Target, a bacterial thioredoxin: MQKTFTIDQTFFTGKEAFDWLMQESDQLIIVKFVAPYCPSCETLKPVLHQIAEENTGKLHLVELDMSEEPELAINFGVRSAPTVVLLKHQQTLAQIAGLKPKKQYTEMIQSAL

Starting design, a 77-residue minibinder: SFEALVDELLRRIGERLKREGKYSFMAFVFGVSRVKKLIRERRERLEGMSREELERLFLREQPLGARRAEEAARAAN

A model of the two together, with the target as the first chain:
Amino acid sequence: MQKTFTIDQTFFTGKEAFDWLMQESDQLIIVKFVAPYCPSCETLKPVLHQIAEENTGKLHLVELDMSEEPELAINFGVRSAPTVVLLKHQQTLAQIAGLKPKKQYTEMIQSAL
Amino acid sequence: SFEALVDELLRRIGERLKREGKYSFMAFVFGVSRVKKLIRERRERLEGMSREELERLFLREQPLGARRAEEAARAAN
Repeated sequence: MQKTFTIDQTFFTGKEAFDWLMQESDQLIIVKFVAPYCPSCETLKPVLHQIAEENTGKLHLVELDMSEEPELAINFGVRSAPTVVLLKHQQTLAQIAGLKPKKQYTEMIQSAL
Repeated sequence: SFEALVDELLRRIGERLKREGKYSFMAFVFGVSRVKKLIRERRERLEGMSREELERLFLREQPLGARRAEEAARAAN
């Protein structure tokens, strides 16, 4: 299946999109690591979606399922879900393990923009 | 659907491991990854198996203990 990615997109899923963004984007990349059967991941979904919508054009949000990409999760030191990783210019700026209040995500994302 | 059956069985396996005091988040995630790989490679064969056969197979794919899960994770790096 061919996929077309553009820098103007905000929402992405999967390793192919992640790899493309790491090569092509100079913007903040928010990686949300999720896992199967994860109620906290479902709770976080609308929270990060709302934050991403409020910052359209300034960041990219990528969802990665740890059961589909276990090696990638390990390479980032991610050992729980949900875990949010903030990346810019291929460097990890911050990592938030576990479900946190929206304000914590908002503050960390704003400081990384 | 087959996907719904797989979800049910994996959920039941996770709960069983928790009841037995053998649950590790990373081990379970790797077990799910192995099941997904089996499905990608052998879907028709798996669809022909009974629920009980599938459950035994999926349980067998689960790494034992947190140490084995971490060893498998490090080997993948």

The site was built mostly from target loops, which presented Ala35, Tyr37, Asp65 to Glu68 and Arg79 to Ala81, with Pro70 and Ile74 added by a helix. The binder's second helix lay across this surface, its first met Tyr37, and its third reached Ile74. All structures and effects on binding described here were computed, not measured.

The first variant combined G14R in the first helix with A72V in the third. Neither original residue had a steady contact with the target. Computed binding went up, and the pair entered the baseline, the best design so far. Arg14 hydrogen-bonded to the backbone of the target's Tyr37, while Val72 made no consistent contact. The arginine's reach offered a plausible explanation, though the edits were not tested separately.

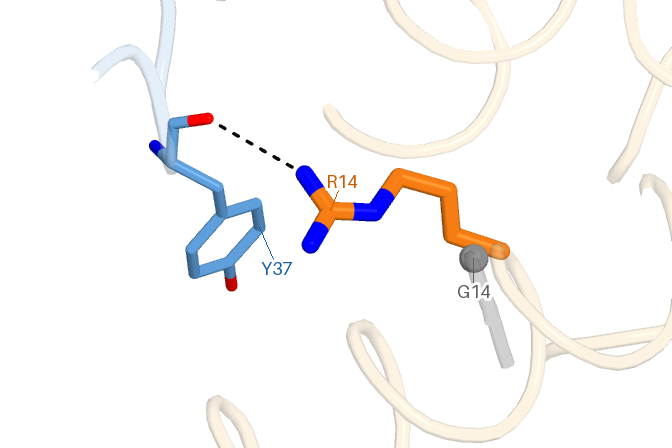
G14R beside the target's Tyr37, with the old side chain gray, the new one orange and target residues blue. Throughout, dashed lines are the polar contacts of just the one model drawn; the text follows the consensus of the predictions, so the two can differ.

F28I and F30H changed two aromatics of the second helix: Phe28 had rested against the target's Tyr37, and Phe30 against Pro70 and Ile74. The result was a large predicted loss. The binder could not be placed reliably, so new contacts were unknown. Removing one ring and making the other more polar may have weakened both hydrophobic patches.

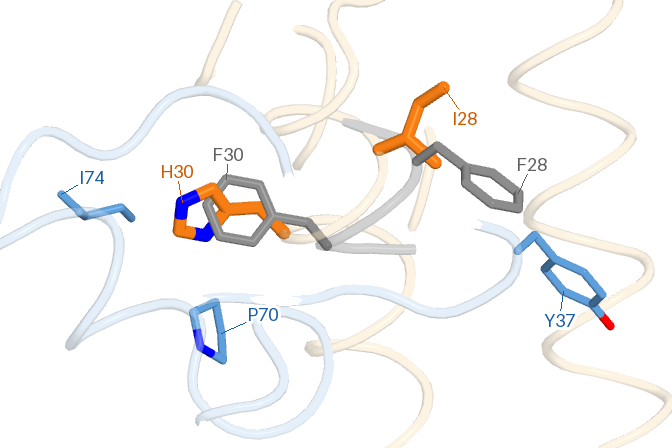
F28I and F30H with the target's Tyr37, Pro70 and Ile74.

Next came F25L with S33A, also in the second helix. Phe25 had nestled among the target's Ala35, Met66, Arg79, Ser80 and Ala81; Ser33 had touched Ser67 and Pro70 and hydrogen-bonded to the Ser67 backbone. Computed binding went down. Leu25 reached only Ala81, Ala33 kept its packing without the hydrogen bond, and the binder's Arg40 lost its salt bridge to the target's Glu68. Either edit could have been responsible.

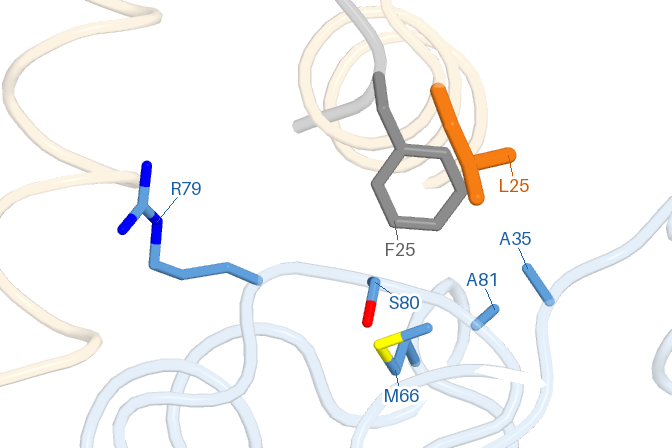
F25L with the target's Ala35, Met66, Arg79, Ser80 and Ala81.

D7K reversed the charge of a first-helix aspartate that had packed against and hydrogen-bonded to the target's Tyr37. It was predicted to be strongly deleterious. Lys7 still touched the tyrosine and bonded to it through its own backbone, but the binder's Arg11 lost contact with it. Another positive charge near Arg11 and Arg14 may have disturbed that face of the helix.

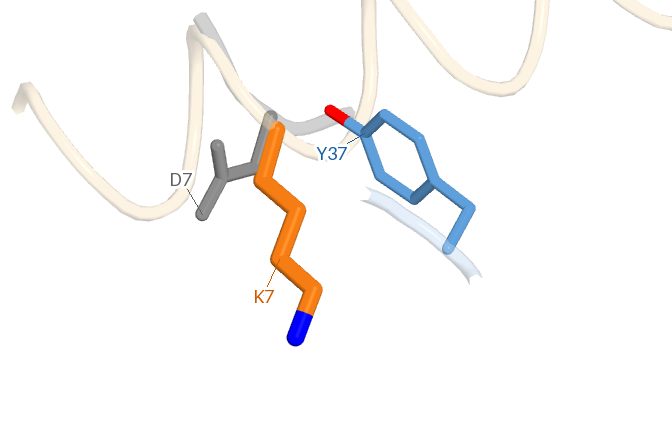
D7K beside the target's Tyr37.

K36Y replaced a second-helix lysine that had formed salt bridges with the target's Asp65 and Glu68 and a hydrogen bond with Ser67. By the model, this variant was far less likely to bind. Tyr36 merely leaned on Glu68, and the binder also lost the Arg40 salt bridge and the packing of Asp7. A neutral ring was probably a poor partner for this acidic patch.

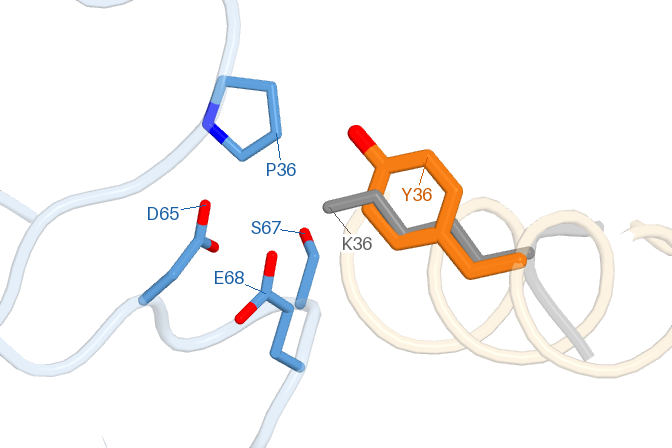
K36Y with the target's Pro36, Asp65, Ser67 and Glu68.

D7F altered the aspartate bonded to the target's Tyr37, alongside N77Q at the binder's terminus, which had no steady contact. The pair was predicted to be neutral and was not kept. Phe7 packed against Tyr37 and hydrogen-bonded through its backbone, while Gln77 stayed unengaged. Aspartate thus seemed dispensable, suggesting that the trouble with lysine had been its positive charge.

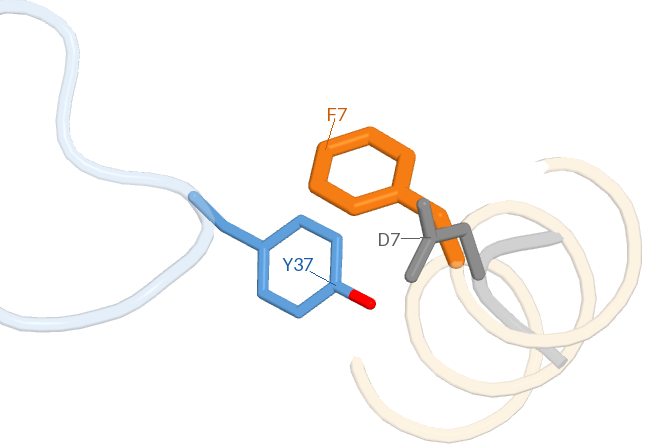
D7F beside the target's Tyr37.

F28L, made alone, exchanged the binder's ring against the target's Tyr37 for a smaller aliphatic group. Computed binding fell sharply. Leu28 only grazed the tyrosine, and the binder's Val29 lost contact with the target's Ser67. Hydrophobicity alone appeared insufficient without the reach and broad face of phenylalanine.

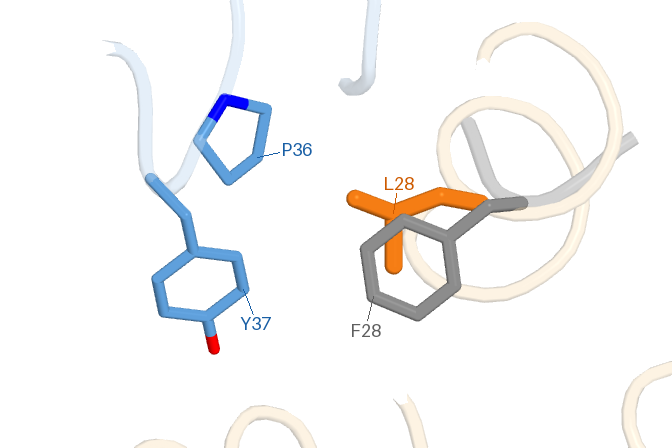
F28L with the target's Pro36 and Tyr37.

Another variant paired R14M with E41R. Arg14 had bonded to the backbone of the target's Tyr37, whereas Glu41, in the second helix, had no regular partner. Computed binding was essentially unchanged, and the baseline stayed. Met14 packed against Tyr37, the binder's Asp7 stopped doing so, and Arg41 found no lasting contact. The new packing may have offset the lost hydrogen bond.

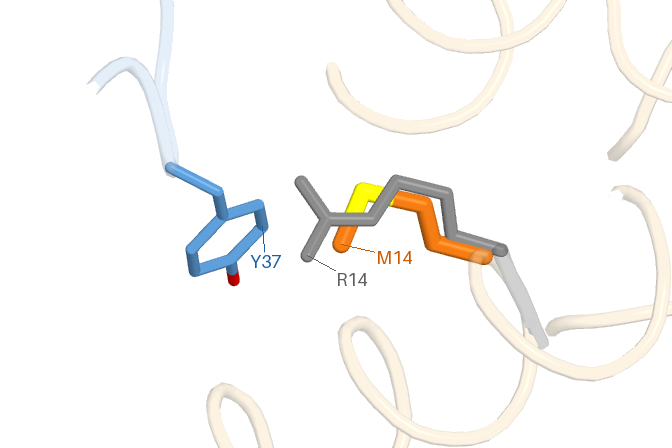
R14M beside the target's Tyr37.

M26R and V29L changed two second-helix residues lying against the target's Met66; Met26 had also touched Arg79, and Val29 had touched Ser67. Together they were predicted to destabilize the complex severely. No dependable binding arrangement emerged. An arginine facing hydrophobic Met66 and positive Arg79 was a likely cause, though a poor fit of branched leucine remained possible.

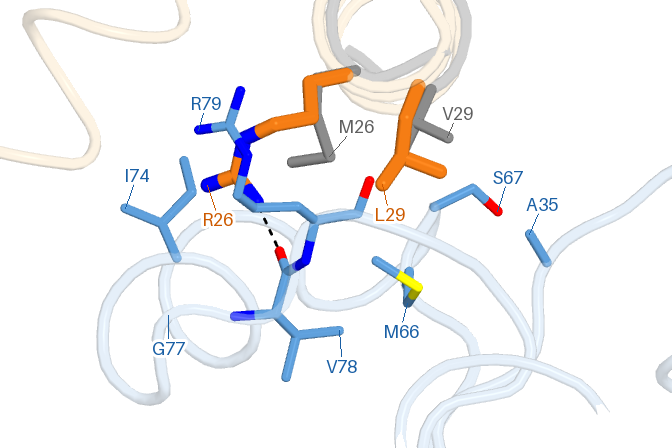
M26R and V29L with the target's Ala35, Met66, Ser67, Ile74, Gly77, Val78 and Arg79.

K36D put an acid in place of the lysine that engaged the target's Asp65, Ser67 and Glu68. The predicted loss was large, and the binder's position became uncertain. Repulsion between carboxylates was a reasonable inference; together with K36Y, this pointed to a need for positive charge here.

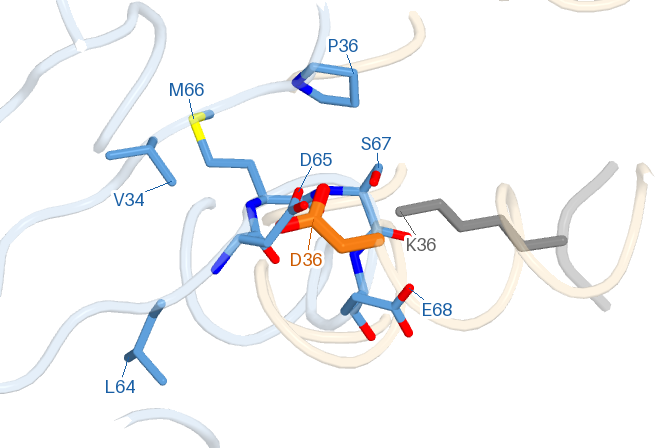
K36D, laid onto the baseline's pose, with the target's Val34, Pro36, Leu64, Asp65, Met66, Ser67 and Glu68.

V32W enlarged a second-helix valine that had touched the target's Ser67. Computed binding went down steeply. Trp32 reached Pro36 and Tyr37 as well as Ser67, but the binder's Asp7 lost both its hydrogen bond and its packing with Tyr37. The bulky indole may have gained its contacts by disrupting the arrangement around that tyrosine.

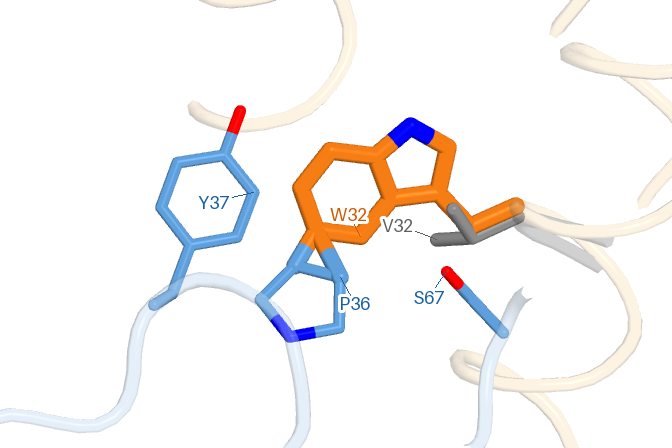
V32W with the target's Pro36, Tyr37 and Ser67.

V29M lengthened the binder residue that sat against the target's Met66 and Ser67. It was predicted to be beneficial and joined the baseline. Met29 kept both contacts and added Ala35 and Pro36. The binder's Met26 gained the target's Pro70 and its Phe30 gained Glu71, although Ser33 stopped packing against Ser67. A flexible, unbranched chain probably filled space between the target loops that valine had left empty.

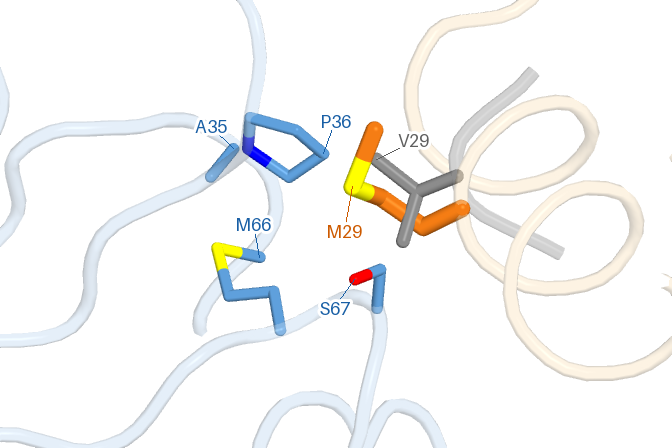
V29M with the target's Ala35, Pro36, Met66 and Ser67.

L10Y introduced an aromatic where a first-helix leucine had lain against the target's Tyr37. The model found this variant much less likely to bind. Tyr10 touched the same residue, so the contacts did not explain the result.

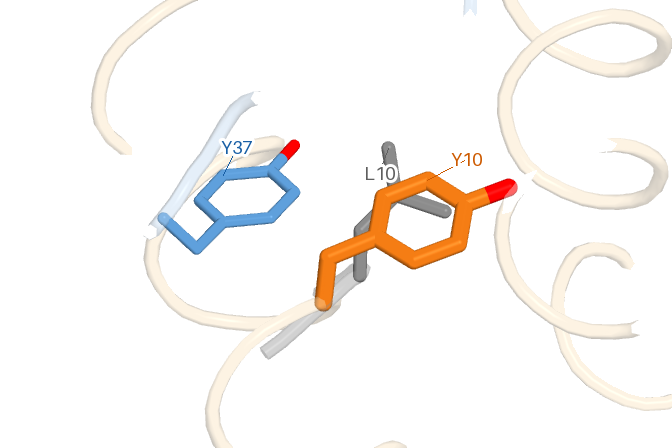
L10Y beside the target's Tyr37.

G65A added a methyl group to a glycine in the binder's third helix that had no steady target contact. It brought a predicted gain and was carried forward. Ala65 remained off the interface, but the binder's Arg68 formed a salt bridge with the target's Glu71, against which Val72 also packed. Alanine favors helices more than glycine does, so it may have steadied this one against the target.

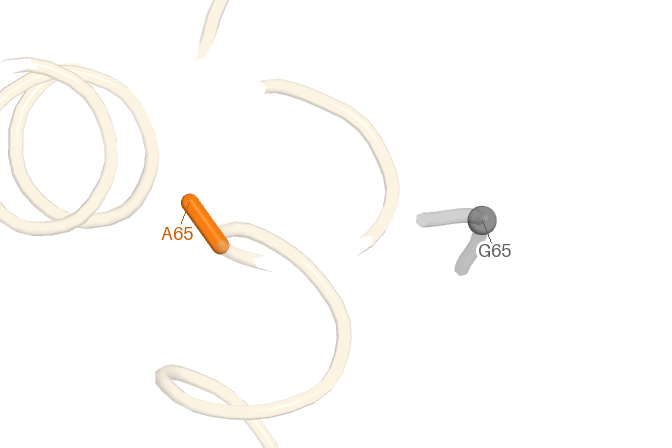
G65A, with the old binder laid onto the new pose and no target residue close enough to draw.

F25S came with S33Y. Phe25 had filled the space between the target's Ala35, Met66 and Arg79 to Ala81, while Ser33 had bonded to the Ser67 backbone and touched Pro70. The pair was predicted to be highly deleterious. Ser25 only brushed Arg79 and Ser80; Tyr33 lay against Ser67, Glu68 and Pro70 without the hydrogen bond. As before, loss of the ring and loss of the bond could not be separated.

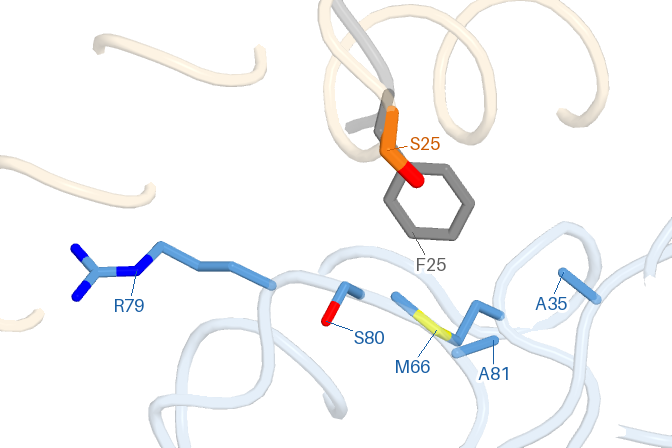
F25S with the target's Ala35, Met66, Arg79, Ser80 and Ala81.

S33L replaced that same hydrogen-bonding serine, and A73V enlarged a third-helix alanine in marginal contact with the target's Ile74. Computed binding dropped far below the baseline. The model could not settle on a placement for the binder. Crowding at either position, or the missing serine hydroxyl, might have been the cause.

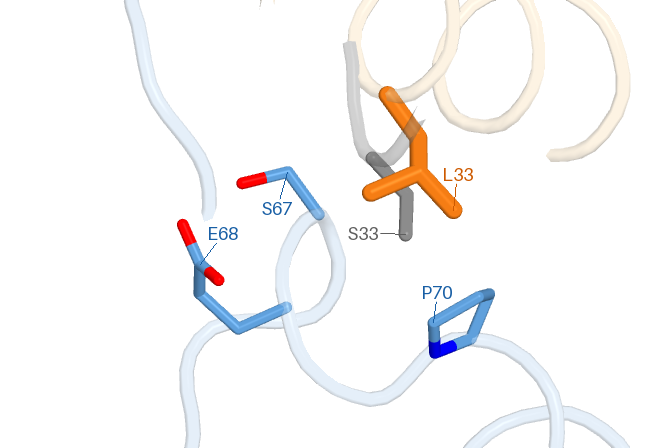
S33L with the target's Ser67, Glu68 and Pro70.

The best design carried G14R, V29M, G65A and A72V. Its interface was confidently predicted, and by the model it was far more likely to bind than the starting design.

Final design: SFEALVDELLRRIRERLKREGKYSFMAFMFGVSRVKKLIRERRERLEGMSREELERLFLREQPLAARRAEEVARAAN

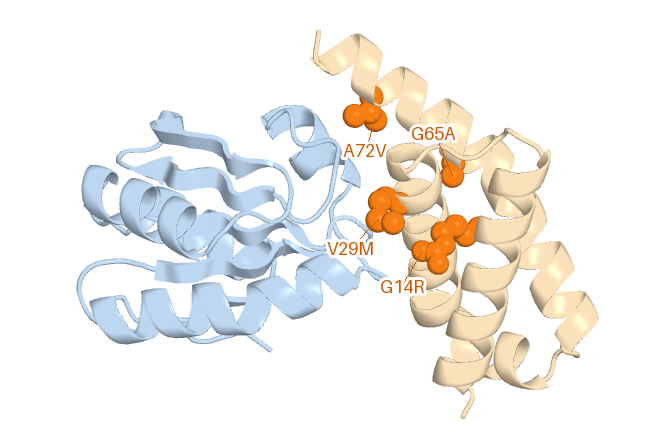
The final complex, with the target pale blue, the binder pale orange and side chains that differ from the start as orange spheres.

Overall, the predictions favored a hydrophobic face on the binder's second helix: Phe25 by the target's Arg79 to Ala81 loop, Phe28 on Tyr37, flexible Met26 and Met29 on Met66, and Phe30 over Pro70 and Ile74. Beside it they favored a small hydrogen-bonding residue at binder position 33 and a positive charge at 36 facing the target's Asp65 and Glu68, supported by Arg40. Single edits backed the choices at 28, 29 and 36, whereas those at 25, 26, 30 and 33 rested on paired edits. Away from the interface, helix-favoring alanine was preferred to glycine at binder position 65.

Binder positions 7 and 14 appeared to allow some hydrophobic substitution, and Arg14 was no longer among the steady contacts in the final complex. The predictions argued against lysine at 7, large aromatics at 10 or 32, shrinking Phe28, and neutralizing or reversing the charge at 36.